# Designing a minibinder for a Terribacillus amidase

A site built largely from loops, with greasy, polar and charged groups side by side, poses a chemical problem: a binder must fit an irregular surface and compensate each polar group it strips of water. Here that site belongs to a permuted papain-like amidase (YaeF/YiiX, C92 family) from Terribacillus. All structures and binding effects below are computed predictions, not measurements.

Target sequence: MLNPMAHSLNKLRINYDFKKEDIIKTKKEYKKGDIIITKSVSFNGFLGHVGIFVSPTHILHTSRWIGYPFPKLITIDSFRKRYKKNIVIRPESPQIGEEAADIALEHFYDKNIGYKISRNPKLTKNSTYCSELVWYAYYKAGLEFKIFNSNYFKDGSWVSPGPKDFIYPYDFANPIYVKYNGFSFVHIT

Starting binder, 92 residues: MKKLTEKEKDAIGNIGLVAILVAQKYGDEEFLDYVEEPDVSDEEEDEVERKKYEYALKLLKKYLTKEELEELKRIAKANDNDEVSKLIDRIL

Predicted complex (target, then binder):
């Protein structure tokens, strides 16, 4: 049946203020598998942005606004010019992070996979969106991010006022989800 | 400038989700391009949110039938989402 924590935690997604003690000391180097999340003003963070480091300097991501709506590499410097405020998290397992980064490159980079926001994260990709790309890479590496509100809808309803069945970029940065999923904060700007 | 309440912020998220799904269904690229534009400005966050959710409401009125809007309102009420219900009333 239900995960009682999932029901309680759904309301935390929108209103959590980060505490300084939730942040590990910033390190200068990023690592393969680090996840970078932007703060966004679009629909209370629903349309935030997220990418995965595939090297210390390069991030794989997808967006409608990168000129070609399919997955591309961007440097961390270029990413920060476009997305001034961001959060970086790191998996506690370097091996899972490295594998997720390798999978992300193998499945998405240079594959002309189109951009589309859709319900229910999918394992088969003709299209994807920023947070689903990251979710998929980690899922294939053996770490399934918990989608605490997934499966509240049955097929047959295309309209729902609620954050269900989607992977929200900002949920990666929620301190409760970060710890639950085995991640730590690298920095918050 | 008036700050958005927590309930208003929650409603914005819900309305934004529905509007994106509707825009994708009907191929409204102009809406999708506008709301997915990266925030690179120093514009006040609540004001940007207001502009986007007002556009989202306009999109819903453009593409949804009265029956569909009533169904969305019913779903909002079933999820204790009074602010979404109020927003839908503005366009019924």
């Amino acid at each position: 049946m239900l995960n009682p924590m999932a029901h309680s935690l759904n309301k935390l997604r929108i209103n959590y203020d980060f505490k300084k003690e939730d942040i590990i000391k910033t390190k200068k180097e990023y690592k393969k598998g680090d996840i970078i999340i932007t703060k966004s003003v679009s629909f209370n963070g629903f349309l935030g942005h997220v990418g995965i480091f595939v090297s210390p300097t390069h991030i794989l991501h997808t967006s409608r606004w990168i000129g070609y709506p399919f997955p591309k590499l961007i440097t961390i410097d270029s990413f920060r010019k476009r997305y001034k405020k961001n959060i970086v998290i790191r998996p506690e397992s370097p091996q899972i992070g490295e594998e997720a980064a390798d999978i992300a490159l193998e499945h998405f980079y240079d594959k002309n996979i189109g951009y589309k926001i859709s319900r229910n994260p999918k394992l088969t990709k003709n299209s994807t969106y920023c947070s689903e790309l990251v979710w998929y890479a980690y899922y294939k590496a053996g770490l399934e991010f918990k989608i605490f509100n997934s499966n509240y809808f049955k097929d047959g309803s295309w309209v729902s006022p609620g954050p269900k069945d989607f992977i929200y970029p900002y949920d990666f940065a929620n301190p409760i989800y970060v710890k639950y999923n085995g991640f730590s904060f690298v920095h918050i700007t | 400038m008036k700050k958005l309440t927590e309930k208003e912020k929650d409603a914005i998220g819900n309305i934004g989700l529905v509007a994106i799904l509707v825009a994708q269904k009907y191929g409204d690229e102009e809406f999708l391009d506008y709301v997915e534009e990266p925030d690179v400005s120093d514009e006040e966050e609540d004001e940007v949110e207001r502009k986007k959710y007002e556009y989202a409401l306009k999109l819903l009125k453009k593409y949804l039938t009265k029956e569909e809007l009533e169904e969305l309102k019913r779903i909002a009420k079933a999820n204790d989402n009074d602010e979404v219900s109020k927003l839908i009333d503005r366009i019924l």

Each variant is made from, and compared with, the baseline, meaning the best design so far.

## D42->H

Is predicted binding up, down or flat after D42->H? Flat. This helix 3 substitution removes a negative charge, but neither design docks convincingly, so contacts offer no explanation. The start remains the baseline.

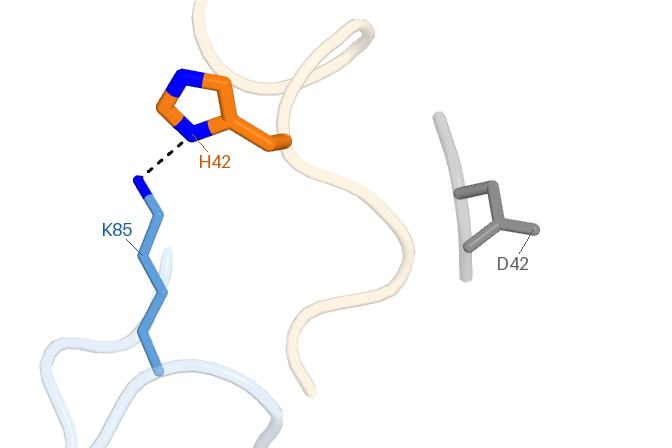
D42->H near target K85, with the old binder laid onto the new pose (old side chain gray, new orange, target residues blue). Dashes in these pictures mark polar contacts in a single prediction; a bond that most other predictions lack is treated as absent in the text.

## P38->L

True or false: P38->L costs the binder some predicted binding. True, and it is dropped. Proline may usefully stiffen this binder loop, but with neither design reliably placed, that is conjecture.

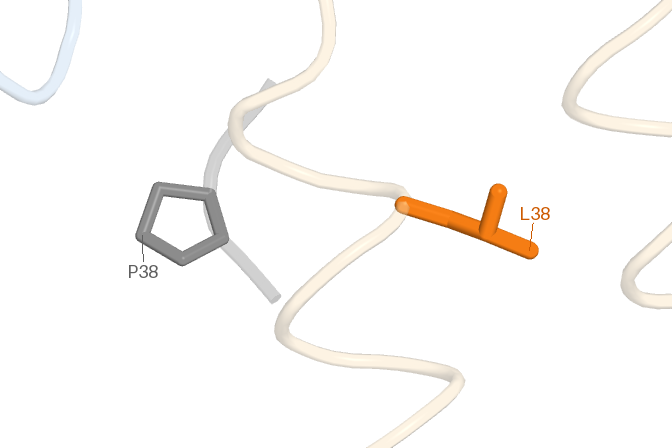
P38->L, with the old binder laid onto the new pose and no target residue close enough to draw.

## N14->R + V48->M + L59->I

Is modelled complex formation favoured or disfavoured by N14->R + V48->M + L59->I? Favoured, and all three enter the baseline. The binder now takes a credible position, with R14 in helix 1 against target F46, while its M48 and I59 in helix 3 make no lasting target contact. Arginine's long chain and flat tip suit an aromatic ring, but no substitution is tested alone.

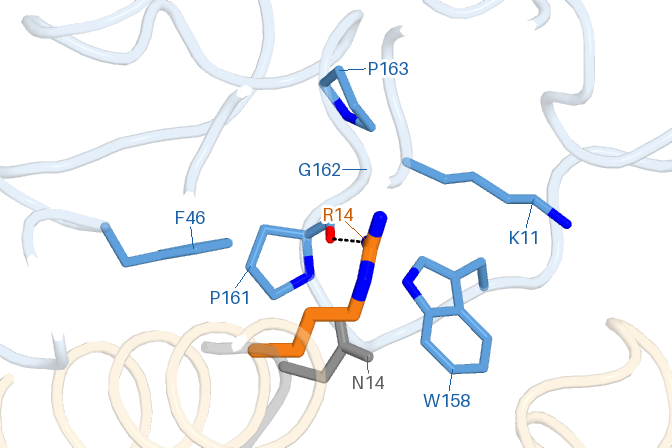
N14->R with target K11, F46, W158 and P161.

## E49->M

Does E49->M send predicted binding up, down or nowhere? Nowhere, so the baseline stands. In helix 3, E49 lies against target S42 and F43 and hydrogen-bonds to the backbone of F43 and N44. Methionine only rests against N44; perhaps being easier to strip of water offsets the lost bonds.

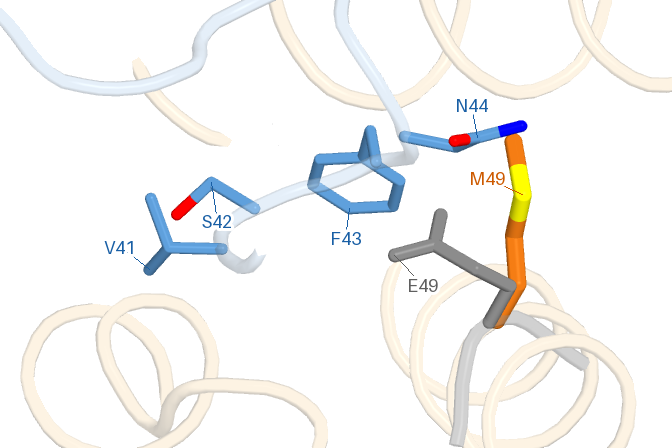
E49->M with target V41, S42, F43 and N44.

## E37->Q

True or false: E37->Q weakens predicted binding. False; binding is retained, and the baseline stays. Neither side chain at this loop position holds onto the target, and a new contact between binder P38 and target W65 brings no evident benefit.

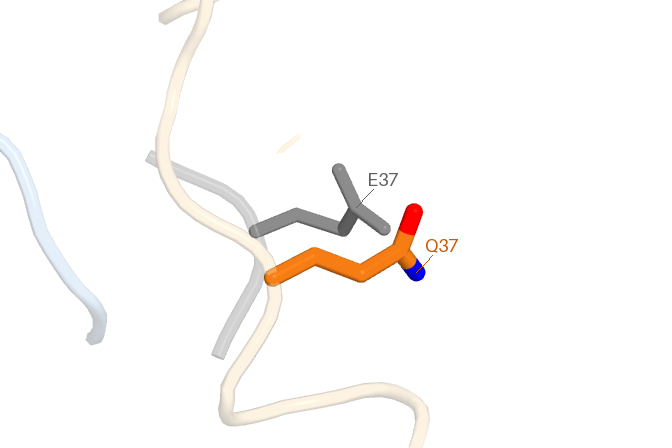
E37->Q, with no target residue close enough to draw.

## L17->Y

Is L17->Y predicted to favour or disfavour the complex? It disfavours it, so leucine stays. In helix 1, L17 nestles among target F46, F166 and Y168; with tyrosine, the binder's placement becomes uncertain. A larger ring carrying a hydroxyl probably fits this aromatic patch poorly.

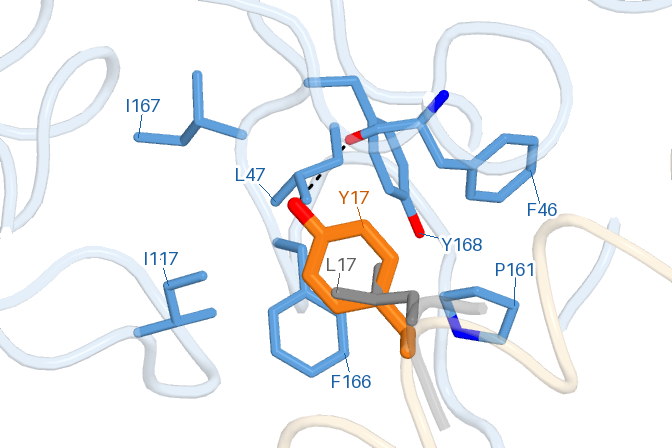
L17->Y with target F46, L47, F166 and Y168.

## I20->L + E37->Q + E70->K

Up, down or flat: predicted binding after I20->L + E37->Q + E70->K? Flat, and the set is not adopted. Position 20 in helix 1 keeps target L47 and trades F43 for I117. Binder Q37 grazes target R82 and Y83, and position 70 in helix 4 has no stable contact either way. Binder D39 gains target Y83 and a bond to the K84 backbone, while binder L17 and P38 lose F166 and Y83 respectively. Gains and losses may cancel.

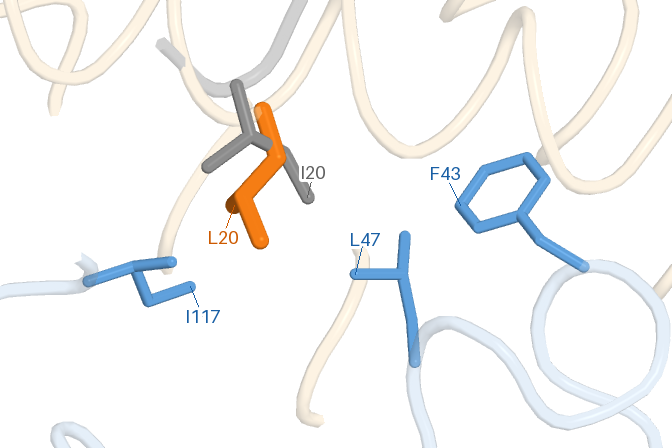
I20->L with target F43, L47 and I117.

## Q24->I

True or false: Q24->I lowers predicted binding. True, so glutamine stays. In helix 1, Q24 leans on target K116 and hydrogen-bonds to the I117 backbone. Isoleucine's side chain cannot make that bond, which may be why the variant finds no dependable position.

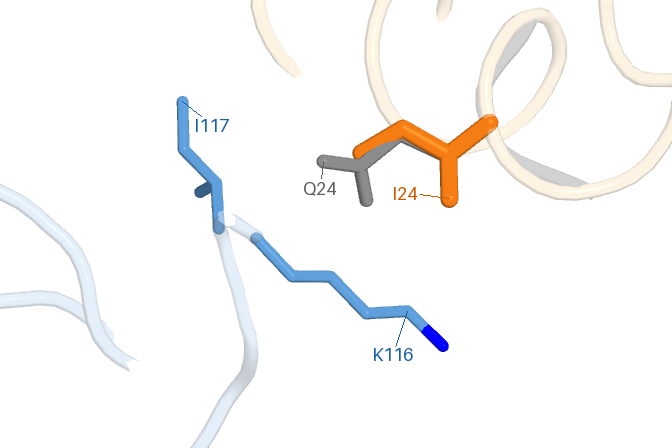
Q24->I laid onto the earlier pose, with target K116 and I117.

## E49->H

Is the modelled complex favoured or disfavoured by E49->H? Neither, and glutamate remains. Histidine touches target S42 and bonds to its backbone, replacing the bonds to F43 and N44. The binder shifts, and its V35 backbone loses a bond to S42. As with methionine, this helix 3 position seems tolerant.

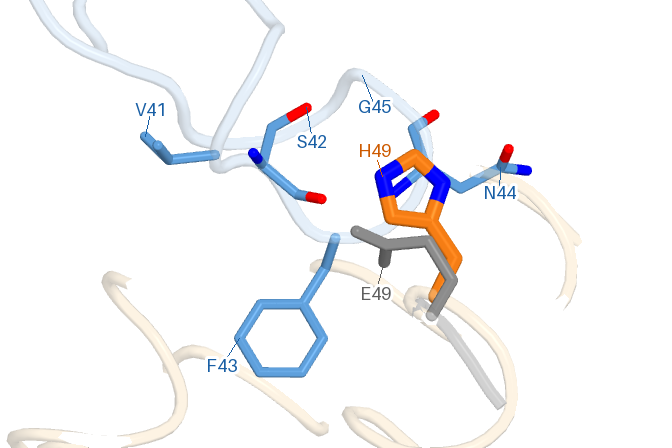
E49->H with the target loop from V41 to G45.

## D10->H + V35->S + K52->M

Is computed binding up, down or flat after D10->H + V35->S + K52->M? Down, and all are discarded. In the baseline, binder D10 (helix 1) skims target F46, while V35 (helix 2) and K52 (helix 3) cover target F43 and hydrogen-bond to S42, V35 through its backbone. The variant cannot be placed reliably. Losing valine's greasy surface or lysine's amine could matter, but their effects are not separated.

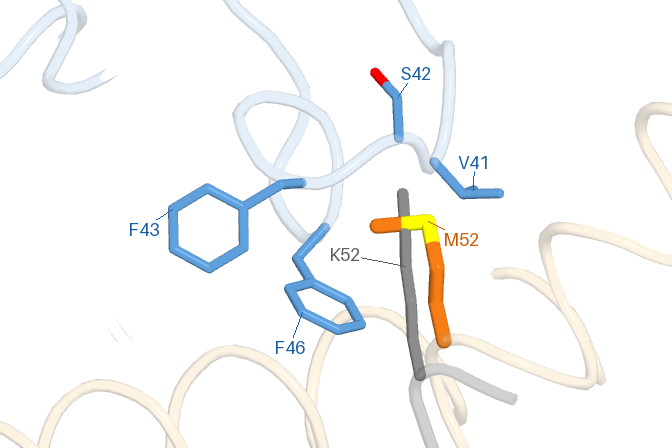
K52->M with target V41, S42, F43 and F46.

## I20->L + E37->Q

True or false: I20->L + E37->Q costs predicted binding. False; it gains, and becomes the baseline. Binder L20 again exchanges target F43 for I117 while keeping L47, and Q37 only brushes target R82. Binder L21, E36 and D39 gain target I117, W65 and Y83 respectively, though V35 loses its S42 bond and P38 leaves Y83.

Since E37->Q alone is neutral, leucine's different branching probably helps, at least alongside Q37. E70->K appears to have masked the gain earlier, for reasons the contacts leave unclear.

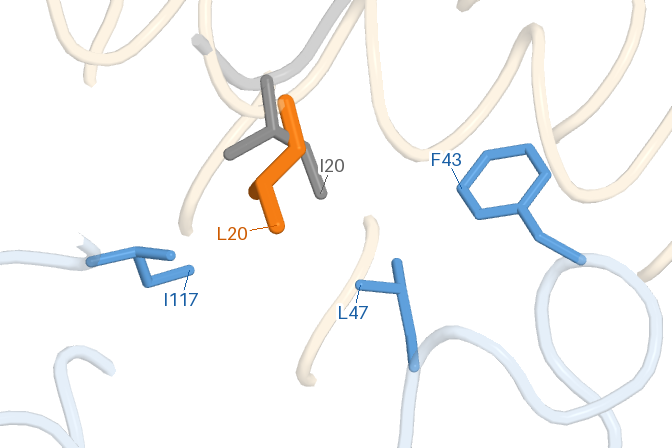
I20->L with target F43, L47 and I117.

## E36->M

Is predicted complex formation favoured or disfavoured by E36->M? Strongly favoured, giving a new baseline. In helix 2, E36 touches target W65 and hydrogen-bonds with the R64 backbone and, through its own backbone, R82. Methionine instead settles against target L47, R64 and Y115, whose hydrocarbon surfaces plausibly suit a flexible, uncharged chain.

Helix 1 gains too: the R14 backbone bonds to target S8, and binder V18 and K25 reach target L9 and M5. These gains apparently outweigh losing binder D39's contacts with target Y83 and K84, and binder D42's salt bridge to K85.

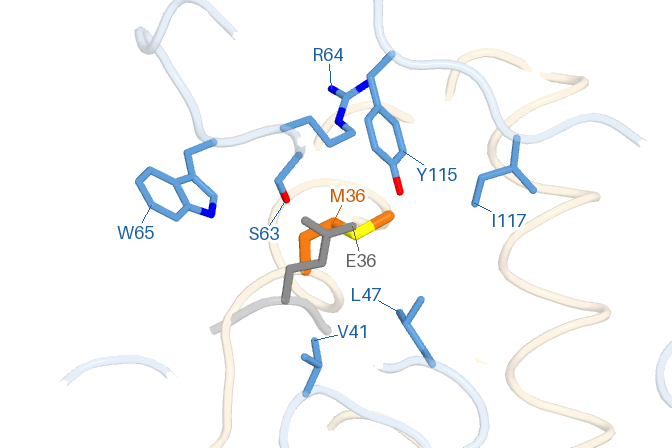
E36->M with target L47, R64, W65 and Y115.

## Y53->M

Up, down or flat: modelled binding after Y53->M? Far down, so tyrosine stays. Both residues in helix 3 scarcely reach target F43, so direct contact does not explain the drop. Binder P38 gains target W65, but R14 loses its bond to target N10, L17 leaves target F46, and E49 leaves target S42. Tyrosine may brace the binder's own fold.

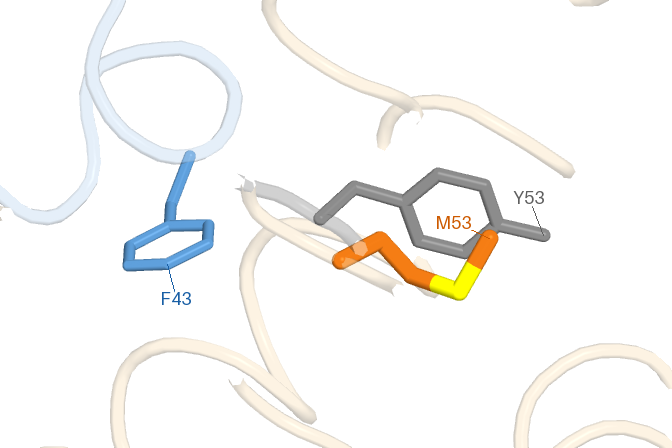
Y53->M with target F43.

## R14->P + D39->A

True or false: R14->P + D39->A reduces predicted binding. True, by a lot, and neither is kept. Binder R14 hydrogen-bonds to the backbone of target S8, N10 and R13; proline keeps only the packing against L9 and F46, and may distort helix 1. Binder L17, V18 and K25 also lose target S8, L9 and M5. New contacts, including a backbone bond from loop residue A39 to target S40, do not compensate. Proline is the likelier cause, though it is not isolated.

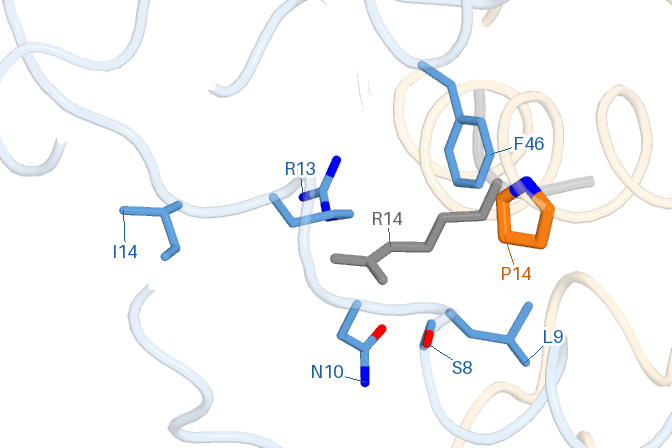
R14->P with target S8, L9, N10, R13 and F46.

## D39->N

Does D39->N favour or disfavour the computed complex? It favours it, and joins the baseline. Both residues in this binder loop merely brush target S40 and V41, while binder N79 gains contact with target K11. Shedding a charge at the interface edge may help, but local contacts do not settle the reason.

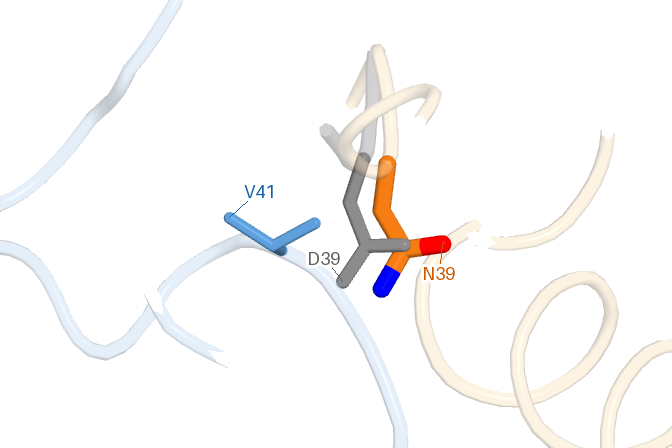
D39->N with target V41.

## G13->N + K52->R

Is predicted binding up, down or flat after G13->N + K52->R? Sharply down, so the baseline holds. In helix 1, G13 hardly meets the target, whereas asparagine presses on target S42, F43 and N44 and makes a backbone bond with N44. Binder R52 keeps target F43 but loses lysine's bonds to V41 and S42. The binder shifts: its L20 gains target F46, but D10 loses F46 and R14 loses packing and a bond at S8. Extra bulk at either position may displace it.

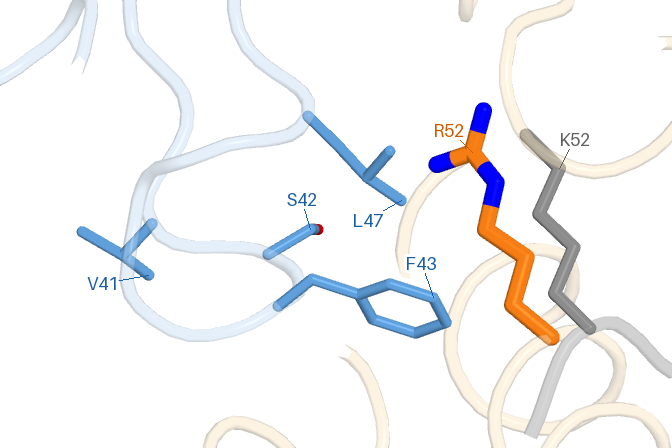
K52->R with target V41, S42, F43 and L47.

## G16->A + M36->E

True or false: G16->A + M36->E costs predicted binding. True, heavily, and both are dropped. In helix 1, alanine rests on target F43, which glycine only grazes. Position 36 keeps target R64 but swaps L47 and Y115 for W65. Binder R14 loses bonds to target S8 and R13, and L17 leaves F46, despite new contacts elsewhere with target S40 and K85. Undoing the helpful methionine probably hurts, although alanine may contribute.

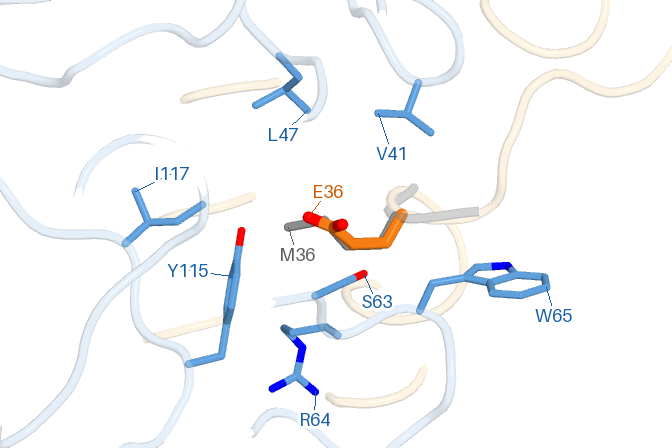
M36->E with target L47, R64, W65 and Y115.

## L21->G + N39->F + K52->I

Is modelled complex formation favoured or disfavoured by L21->G + N39->F + K52->I? Strongly disfavoured, and the set is rejected. No trustworthy placement remains. Glycine removes helix 1 packing against target M5, I117 and F166, isoleucine cannot reproduce binder K52's bonds to target V41 and S42, and phenylalanine enlarges a loop residue that only skimmed target S40 and V41. Any of these could be responsible.

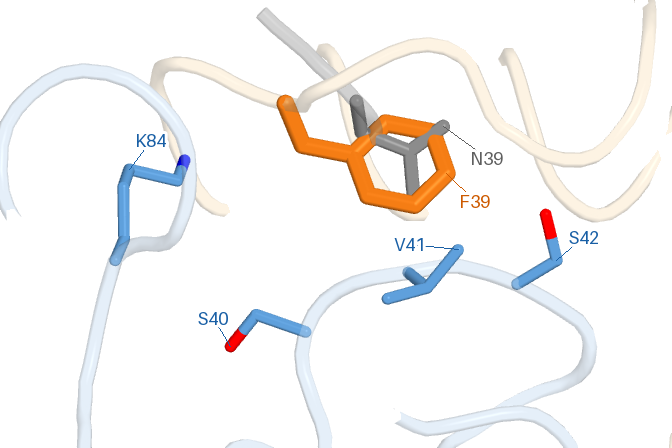
N39->F laid onto the earlier pose, with target S40, V41, S42 and K84.

## The resulting design

The best design carries N14->R + I20->L + E36->M + E37->Q + D39->N + V48->M + L59->I. It is predicted to bind far better than the start, with a confidently modelled interface.

Final sequence: MKKLTEKEKDAIGRIGLVALLVAQKYGDEEFLDYVMQPNVSDEEEDEMERKKYEYALKILKKYLTKEELEELKRIAKANDNDEVSKLIDRIL

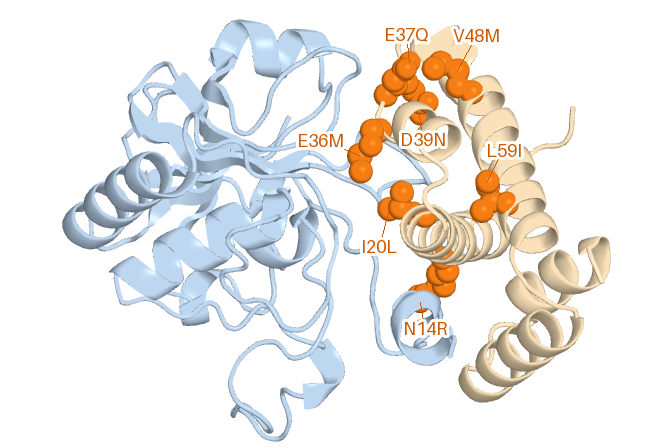
The whole final complex, with the target pale blue, the binder pale orange and side chains that differ from the start as orange spheres.

## What this target wants

The predictions favour a nonpolar face on binder helix 1, with L17, V18, L20 and L21 covering target M5, L9, F46, L47, I117, F166 and Y168. They strongly prefer methionine to glutamate at binder position 36, against target L47, R64 and Y115.

Around that core, they favour polar side chains that reach the target's backbone: binder R14 to S8, N10 and R13, Q24 to I117, and K52 to V41. Binder E29 and D33 form salt bridges with target R64, and D80 with target K11, though no variant tests these. On the binder, asparagine is preferred to aspartate at 39, while 37 and 49 tolerate the substitutions tried.

The predictions argue against tyrosine at binder position 17, isoleucine at 24, leucine at 38 and methionine at 53, even though Y53 hardly meets the target. Less certainly, because they come in combinations, they also discourage proline at 14, glycine at 21, added bulk at G13 or G16, and replacing V35 or K52.